# Mutating a Nanobody against a DUF6630 Domain-Containing Protein

The target is a DUF6630 domain-containing protein from *Nocardia*, and the binder is a nanobody; residues in both are numbered sequentially along the chains shown.

Target sequence: MAIGELQRAALFEIVELWSPFVDESRSDLAAVLDDDDDQGPEGVLVDSLRGYCLTYCDWKSDPPEIRSYLERLPLCPPELTWEWYDWNDQGRWDPDDLRKFLWPLADRCLTLGVAVVGVYVDGDGFTLGFIGVDKLDRLLKLAATAEAKIYVHRTGAPLP

Starting nanobody, the first reference: QVQLVESGGGSVQAGGSLRLSCAASGRTDSIQQMAWFRQAPGKERENVAVIILIVDLTYYAESVKGRFTISRDNAKNTVYLQMNSLKPEDTAVYYCAAMEEIIVNATSPEEYDYWGQGTQVTVSS

This is the structural model for those sequences.
Amino acid sequence: MAIGELQRAALFEIVELWSPFVDESRSDLAAVLDDDDDQGPEGVLVDSLRGYCLTYCDWKSDPPEIRSYLERLPLCPPELTWEWYDWNDQGRWDPDDLRKFLWPLADRCLTLGVAVVGVYVDGDGFTLGFIGVDKLDRLLKLAATAEAKIYVHRTGAPLP
Amino acid sequence: QVQLVESGGGSVQAGGSLRLSCAASGRTDSIQQMAWFRQAPGKERENVAVIILIVDLTYYAESVKGRFTISRDNAKNTVYLQMNSLKPEDTAVYYCAAMEEIIVNATSPEEYDYWGQGTQVTVSS
Repeated sequence: MAIGELQRAALFEIVELWSPFVDESRSDLAAVLDDDDDQGPEGVLVDSLRGYCLTYCDWKSDPPEIRSYLERLPLCPPELTWEWYDWNDQGRWDPDDLRKFLWPLADRCLTLGVAVVGVYVDGDGFTLGFIGVDKLDRLLKLAATAEAKIYVHRTGAPLP
Repeated sequence: QVQLVESGGGSVQAGGSLRLSCAASGRTDSIQQMAWFRQAPGKERENVAVIILIVDLTYYAESVKGRFTISRDNAKNTVYLQMNSLKPEDTAVYYCAAMEEIIVNATSPEEYDYWGQGTQVTVSS
């Protein structure tokens, strides 16, 4: 499956917009696009951004594990605190309803000017990352051009 | 709870125009993304147009690009689908859908939380 020229250009612009390690991410994207496999736009983005601004979470990942992955990301807001989540309520977590954790997290991050986003992966896992709200409009437009499925986790809270 | 009610459907000859409306009520401040879907007899429900409300980003199925326009009013309670240059293959029940997340390129019905009852559009040759 060939990725078209407009999609390719948009993918490089996403990497330039989002990655804290632009040269490395561009190089990884070029290598993945050069690798004659049938990955779609989401696959090549994940392969080029994972470990830089995206983390992959297994379907079994629970909130303490997800927090650990997120805190390792360079774009994790340094002001992010976790008192809003009840770490002692083991019965609250539902792995079939990620919104119970991700939406309160996203609401918190929005107060810090940061959106919680993800690139779709086929299968049971998911990806998460952070991007400044000021870059969100451009990310979404580039994702549409790239034909890449990208999530923004929000609960209707007003932007700061 | 969010409730969606479509209106504006009807019969028209090929080449004609129709404007569909989707009125949202209830907890409308939680809606981040709305879409129009359609279902022709014997076919699966397919995405027609999407609007991402916070940034007014729109996108369309290839079959309707240049002919259909999704829009909303400033009050954010009503979304429209302007359908021009209608063809017999546009005949379908049209559904309004909404969700509380933003998912760019969300074309699958399973991704949407709320649905209207549907409105019939019939285009005769």

Every structure and every binding effect described here is computed; none has been measured.

## 1. Q32G/E100D/N105L

I'd call Q32G/E100D/N105L a loser for binding the target, as a prediction, so the starting design remains the reference. Asn105, in CDR3, hydrogen-bonds through its side chain to the backbone of the target's Ala143 and Ala148. Leu105 cannot, and it is left packing on the target's Glu147, probably a poor partner for a greasy side chain. Asp100 still packs on the target's Trp103, as Glu100 does, while Gly32 in CDR1 loses the slight contacts of Gln32.

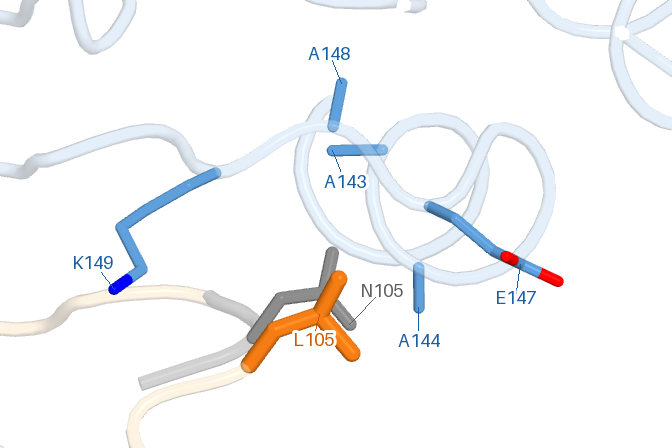
Close-up of N105L, with the old side chain in gray, the new one in orange and the target's Ala143, Ala144, Glu147, Ala148 and Lys149 in blue. In every panel, a dashed line is a polar contact in that particular model; a bond that most other predictions lack is treated as absent in the text.

## 2. I54Y/V55I

My guess is that I54Y/V55I strengthens binding, going by the predictions, and the double mutant becomes the reference. Both residues sit in CDR2. Ile54 packs only on the target's Leu159; Tyr54 keeps that contact, adds the target's Asp137 and Leu140, and hydrogen-bonds to Asp137. Ile55 extends Val55's packing on Asp137 to the target's Leu140 and Lys141. Tyrosine probably suits this spot because it offers both a ring and a polar hydroxyl, though the pair is tested only together.

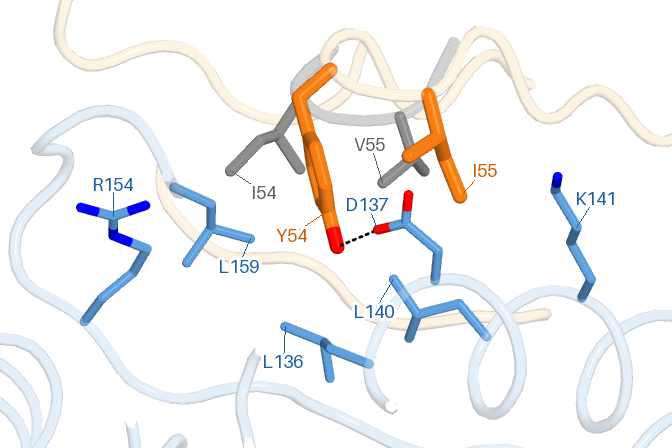
Close-up of I54Y and V55I beside the target's Leu136, Asp137, Leu140, Lys141, Arg154 and Leu159.

## 3. E100Y/N105G/A106G

With the Tyr54/Ile55 design as the baseline, E100Y/N105G/A106G is predicted to raise affinity for the target, and all three CDR3 mutations are carried forward. Glu100 has only marginal contact with the target's Trp103, whereas Tyr100 packs firmly on it, plausibly because two aromatic side chains pair well. Gly105 gives up Asn105's hydrogen bonds to the target's backbone, so the gain comes despite that loss. Residue 106 has no steady contact before or after. The share owed to each mutation is unknown.

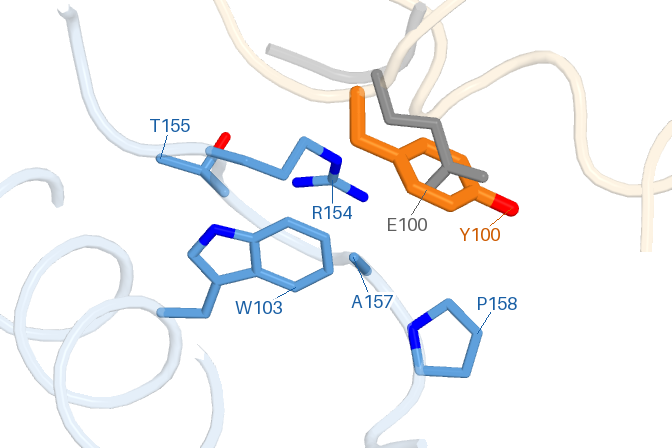
Close-up of E100Y beside the target's Trp103, Arg154, Thr155, Ala157 and Pro158.

## 4. R27K/Y100H/D113Y

I'd call R27K/Y100H/D113Y a predicted loser for binding the target; the reference stands. In CDR3, Asp113 forms a salt bridge with the target's Arg99. Tyr113 packs on Arg99 and on the target's Trp103 instead, but a neutral side chain cannot replace the ion pair, which may explain the decline. His100 still packs on Trp103, and Lys27 in CDR1 loses only a faint contact. Ser30 gains packing on the target's Gly156, evidently without rescuing the mutant.

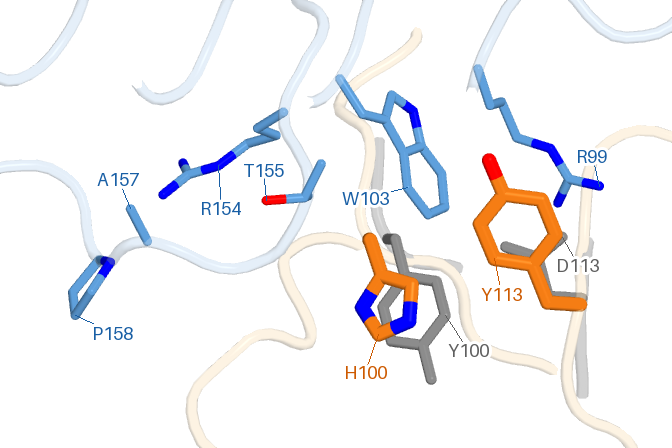
Close-up of Y100H and D113Y beside the target's Arg99, Trp103, Arg154, Thr155, Ala157 and Pro158.

## 5. S30T/Y54L

My guess, from the computed ranking, is that S30T/Y54L weakens binding, and the reference is kept. Tyr54 in CDR2 packs on the target's Leu136 and Leu140 and hydrogen-bonds to its Asp137. Leu54 packs on the target's Leu159 alone. Leucine has no polar group to offer Asp137, a likely part of the cost. In CDR1, Thr30 makes only slight contact, as Ser30 does, though with a different target residue, Pro158.

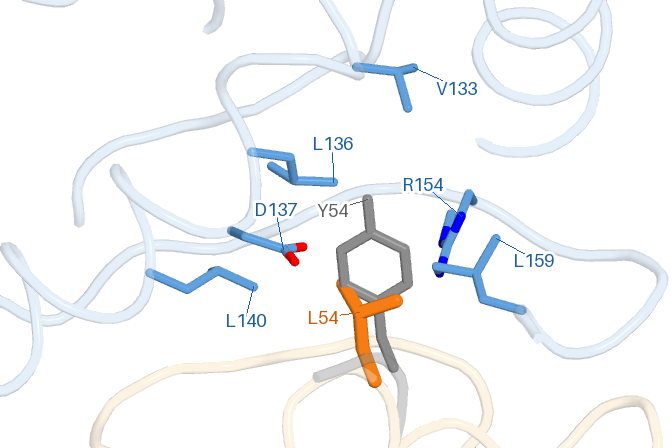
Close-up of Y54L beside the target's Val133, Leu136, Asp137, Leu140, Arg154 and Leu159.

## 6. S30T/I55K/L57Y

With the reference as the baseline, S30T/I55K/L57Y is predicted to lower affinity for the target, so none of it is adopted. In CDR2, Ile55 packs on the target's Asp137, Leu140 and Lys141; Lys55 keeps only a loose touch on Asp137 and Pro160. Tyr57 looks better on paper than Leu57, gaining hydrogen bonds to Asp137, and Tyr59 picks up the target's Ala144. A charged lysine probably sits poorly where an aliphatic side chain packs, and the new bonds do not make up the difference.

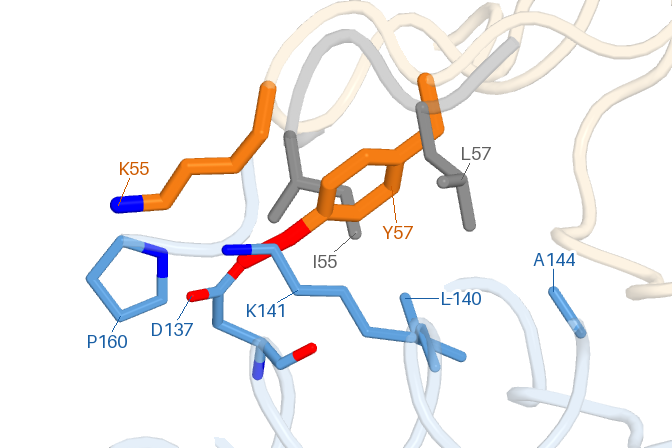
Close-up of L57Y and I55K beside the target's Asp137, Leu140, Lys141, Ala144 and Pro160.

## 7. L57N/Y100R/V104I

I'd call L57N/Y100R/V104I a heavy loser for binding the target in the predictions, and the reference is unchanged. Leu57 packs on the target's Leu140, Lys141 and Ala144, while the smaller, polar Asn57 merely grazes the last two. Arg100 still packs on the target's Trp103 and hydrogen-bonds to the backbone of its Thr155, but it also brings a positive charge near the target's Arg99, a probable source of repulsion. Ile104 reproduces all of Val104's contacts, so they give no sign of harm from V104I.

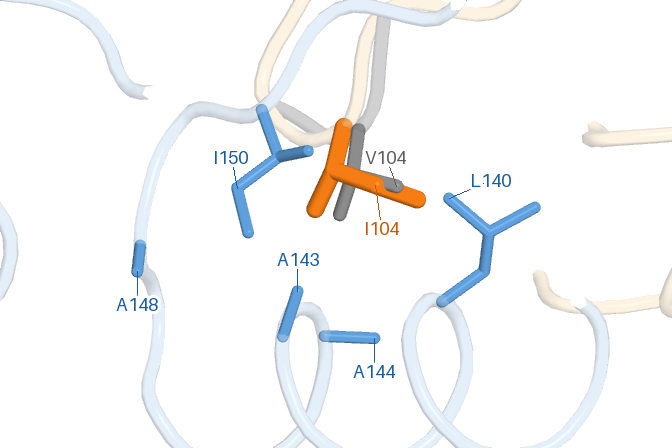
Close-up of V104I beside the target's Leu140, Ala143, Ala144, Ala148 and Ile150.

## 8. E101I/I102L

My guess is that E101I/I102L weakens binding greatly, again as a prediction, and the reference holds. In CDR3, Glu101 hydrogen-bonds to the target's Trp103 and His153, and Ile102 packs on its Leu140 and Val152 while pairing with Val152 backbone to backbone. The model cannot place this mutant reliably, so there are no new contacts to compare. One likely factor is that isoleucine's side chain cannot form the hydrogen bonds that Glu101 makes.

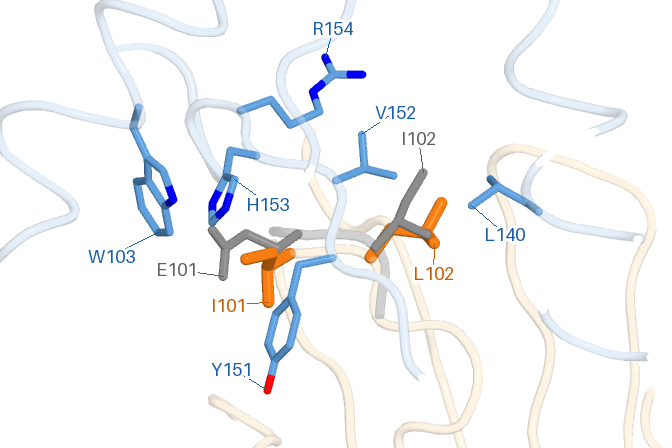
Close-up of I102L and E101I beside the target's Trp103, Leu140, Tyr151, Val152, His153 and Arg154.

## 9. Y100H/I103F/E111G

Measured against the reference, Y100H/I103F/E111G is predicted to lower affinity for the target, and the mutant is set aside. All three positions lie in CDR3. Glu111 forms a salt bridge with the target's Lys149; Gly111 has no side chain to do so, which probably hurts. Phe103 keeps Ile103's packing on the target's Lys149 and Tyr151 and adds Tyr120, and His100 still packs on Trp103. Glu101 even gains a salt bridge with the target's Arg99, yet the total falls short.

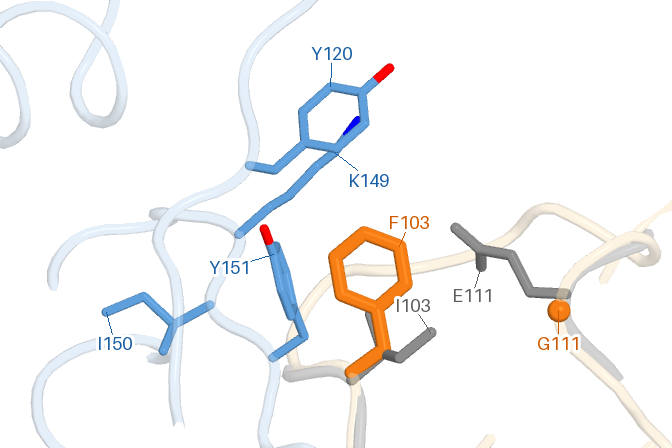
Close-up of I103F and E111G beside the target's Tyr120, Lys149, Ile150 and Tyr151.

## 10. S30Y/Y54W/I55Y

I'd call S30Y/Y54W/I55Y a clear loser for binding the target, with a large predicted drop; the reference stays. Tyr30 gains packing on the target's Gly156, Ala157 and Pro158. Trp54, however, keeps only the target's Leu136, losing Leu140 and the hydrogen bond to Asp137, and Tyr55 lets go of Lys141. Ile102 also loses its packing on Leu140. The larger rings in CDR2 probably fit less well than Tyr54 and Ile55.

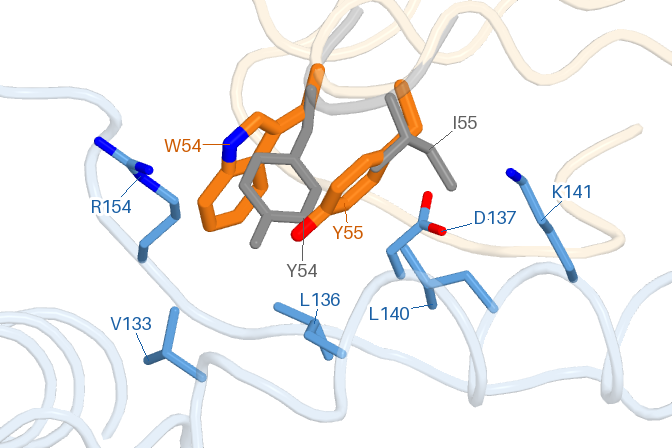
Close-up of Y54W and I55Y beside the target's Val133, Leu136, Asp137, Leu140, Lys141 and Arg154.

## 11. Y54H/L57R/I102Y

My guess is that Y54H/L57R/I102Y weakens binding, with a large loss predicted, so the reference is retained. It replaces two CDR2 residues that pack on the target's Leu140, Tyr54 and Leu57, along with Ile102 of CDR3, which packs on Leu140 and Val152. No trustworthy placement emerges for the mutant, so its contacts cannot explain the result. Arg57 would put a positive charge where Leu57 packs on the target's Lys141, a plausible problem.

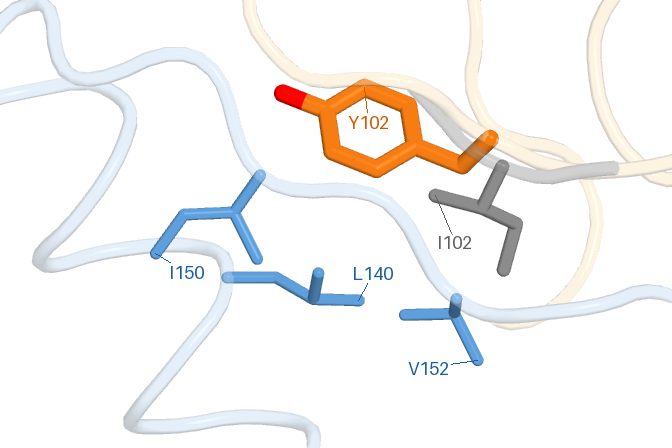
Close-up of I102Y, with the mutant laid onto the earlier design's pose, beside the target's Leu140, Ile150 and Val152.

## 12. Q32E/M34F/I103V

With the reference as the baseline, Q32E/M34F/I103V is predicted to raise affinity for the target, and this mutant becomes the new reference. The contacts offer no clear reason. In CDR1, Glu32 touches the target's Arg154 more lightly than Gln32 does, and residue 34 meets nothing on the target either way. Val103 in CDR3 keeps Ile103's packing on Lys149 and Tyr151. Elsewhere, Tyr100 leaves Trp103, packs on the target's Thr155 and forms a backbone hydrogen bond to Arg154, while Ser30 packs on Gly156.

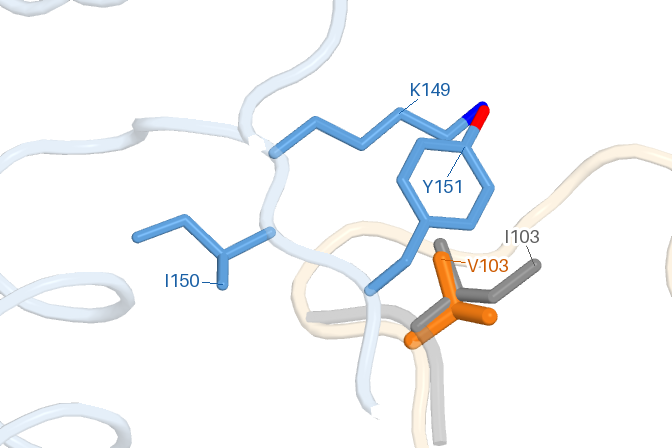
Close-up of I103V beside the target's Lys149, Ile150 and Tyr151.

## 13. I55V/V103I

I'd call I55V/V103I neutral for binding the target, as a prediction, and the reference is left as it is. Val55 packs on the target's Asp137, Leu140 and Lys141 just as Ile55 does, and Ile103 matches Val103 on Lys149 and Tyr151. Valine and isoleucine are close in size and equally greasy, so they are probably near-interchangeable at both sites, although opposing small effects could also cancel.

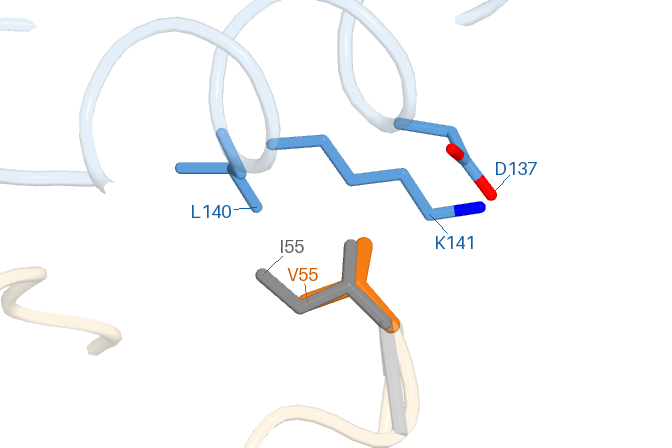
Close-up of I55V beside the target's Asp137, Leu140 and Lys141.

## 14. Y100W/I102V/V104S

My guess is that Y100W/I102V/V104S weakens binding, and by a wide predicted margin; the reference remains. Ser104 gains hydrogen bonds to the backbone of the target's Ala148 and Ile150 but loses Val104's packing on Leu140 and Ala144, probably because it is small and polar. Trp100 moves to the target's Pro158, giving up Thr155 and Gly156. Val102 keeps Ile102's contacts. The whole pose shifts, and Tyr54 loses Leu136 and Leu140, so no single mutation can be blamed.

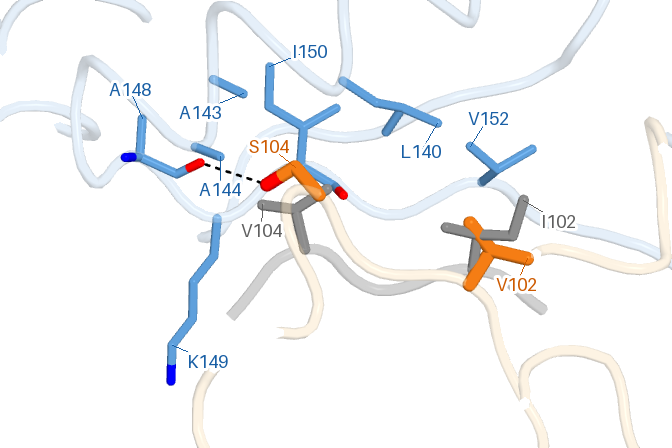
Close-up of V104S and I102V beside the target's Leu140, Ala143, Ala144, Ala148, Lys149, Ile150 and Val152.

## 15. E101G/V103I/D113P

Set against the reference, E101G/V103I/D113P is predicted to lower affinity for the target sharply, and it is not adopted. Gly101 loses Glu101's hydrogen bonds to the target's Trp103 and His153, and Pro113 loses Asp113's salt bridge with Arg99. Neither replacement has a polar side chain, a likely reason for the drop. Ile103 keeps its usual packing and adds Pro158, and Glu32 gains a salt bridge with the target's Arg154, but these do not compensate.

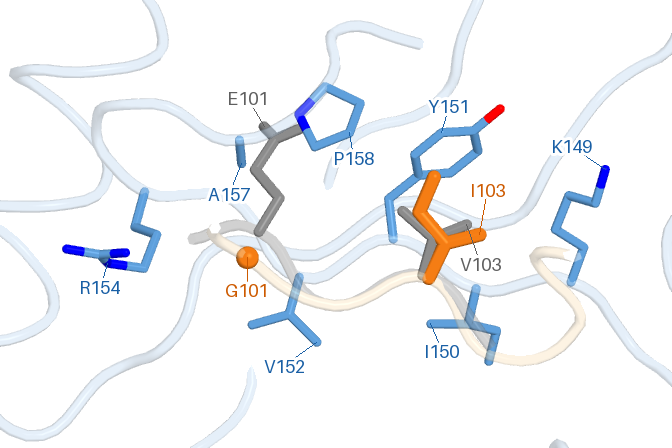
Close-up of E101G and V103I beside the target's Lys149, Ile150, Tyr151, Val152, Arg154, Ala157 and Pro158.

## 16. Y54A/I55L/Y100L

I'd call Y54A/I55L/Y100L a loser for binding the target, with a large predicted penalty, and the reference persists. Tyr54 packs on the target's Leu136, Asp137, Leu140 and Leu159; Ala54 reaches none of them, presumably because it is too small. Leu55 keeps Asp137 and Leu140 but drops Lys141. Leu100 packs on Trp103 in place of Thr155 and Gly156, and Ser30 loses its contacts with Arg154 and Gly156.

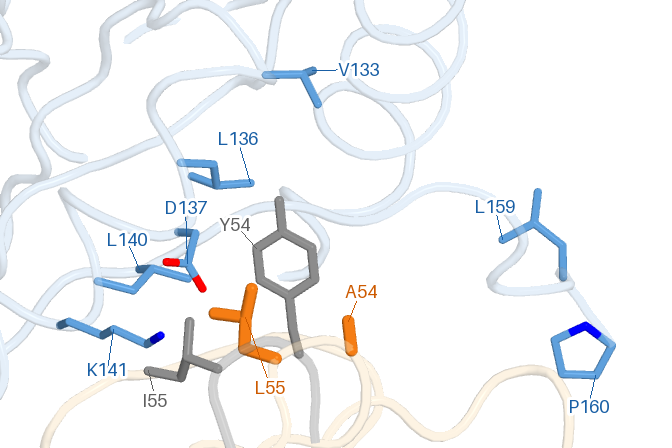
Close-up of I55L and Y54A beside the target's Val133, Leu136, Asp137, Leu140, Lys141, Leu159 and Pro160.

## 17. Y54I/M99L/Y100E

My guess is that Y54I/M99L/Y100E weakens binding, as the predictions have it, so the reference does not change. Ile54 abandons all four of Tyr54's packing partners for the target's Thr155, a likely cost, since it lacks tyrosine's ring. Glu100 forms a salt bridge with the target's Arg154 and packs on Trp103, and Glu32 hydrogen-bonds to Thr155. These polar gains do not offset the losses, which include Ser30's contacts. Leu99 adds only a light touch on the target's Arg99.

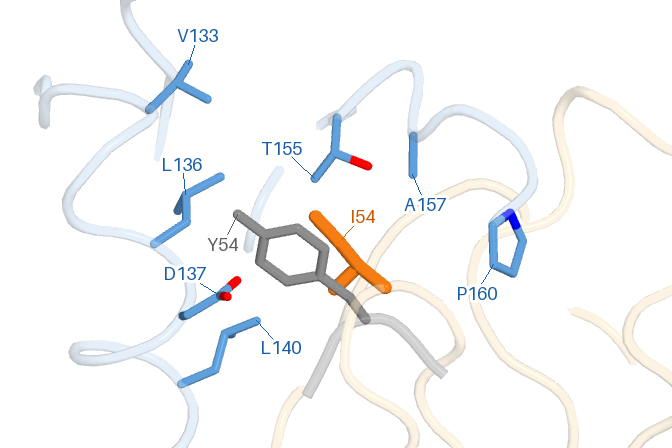
Close-up of Y54I beside the target's Val133, Leu136, Asp137, Leu140, Thr155, Ala157 and Pro160.

## 18. V103A/D113S

Relative to the reference, V103A/D113S is predicted to lower affinity for the target by a large amount, and it is rejected. Ala103 still packs on the target's Tyr151 but no longer on Lys149. Ser113 keeps a hydrogen bond to Arg99 where Asp113 has a salt bridge; losing that charge probably matters. Glu111 gains a hydrogen bond to Tyr151, while Glu101 loses its bond to His153.

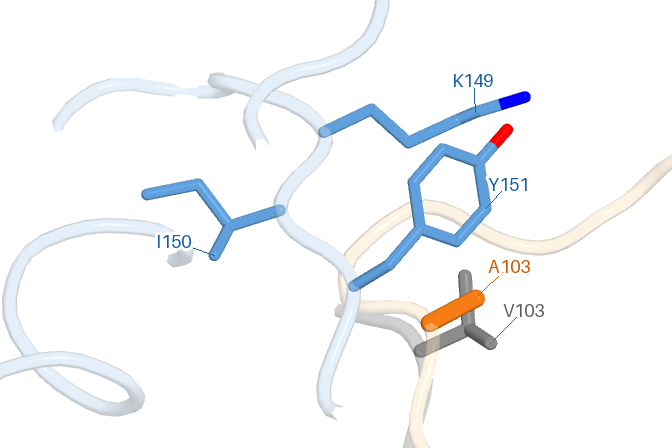
Close-up of V103A beside the target's Lys149, Ile150 and Tyr151.

## The best design

The best design is the mutant from section 12, which combines Q32E, M34F, I54Y, V55I, E100Y, I103V, N105G and A106G. It is predicted to bind far better than the starting nanobody.

Final sequence: QVQLVESGGGSVQAGGSLRLSCAASGRTDSIEQFAWFRQAPGKERENVAVIILYIDLTYYAESVKGRFTISRDNAKNTVYLQMNSLKPEDTAVYYCAAMYEIVVGGTSPEEYDYWGQGTQVTVSS

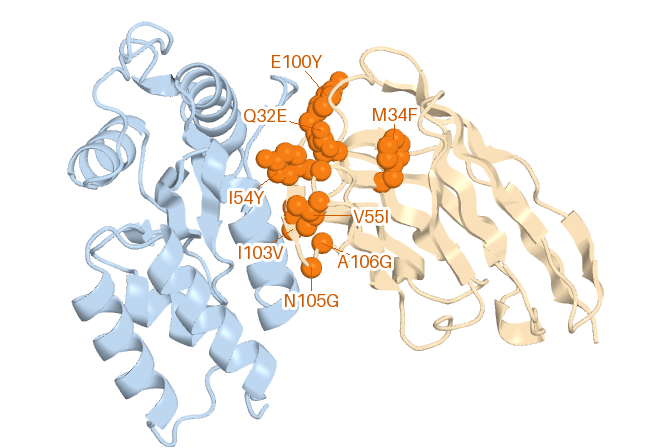
The whole final complex, with the target in pale blue, the binder in pale orange and the side chains that differ from the start as orange spheres.

## What this target wants from a binder

The predictions favor a greasy CDR2 surface with one polar touch. Position 54 favors tyrosine, which packs on the target's Leu136, Leu140 and Leu159 and lies against Asp137; leucine, isoleucine, alanine, tryptophan and histidine all appear in losing mutants. Position 55 favors isoleucine or valine, and position 57 leucine. Lysine at 55 and asparagine or arginine at 57 are best avoided.

In CDR3, positions 102, 103 and 104 favor medium-sized aliphatic side chains against the target's Leu140, Ala143, Ala144 and the strand from Ile150 to Val152. Valine and isoleucine look similar at 103, while alanine seems too small. Acids are favored at 101, 111 and 113, where they meet the target's Trp103 and His153, Lys149, and Arg99 respectively. Tyrosine is the favored choice at 100, and arginine there risks repulsion from Arg99. Glycine is tolerated at 105, despite the hydrogen bonds it gives up.

Most of these mutations are tested in groups, so the advice for any single position is tentative. The broader pattern is steadier: new contacts at the edge of the interface rarely make up for losses in its greasy core or among its acidic anchors.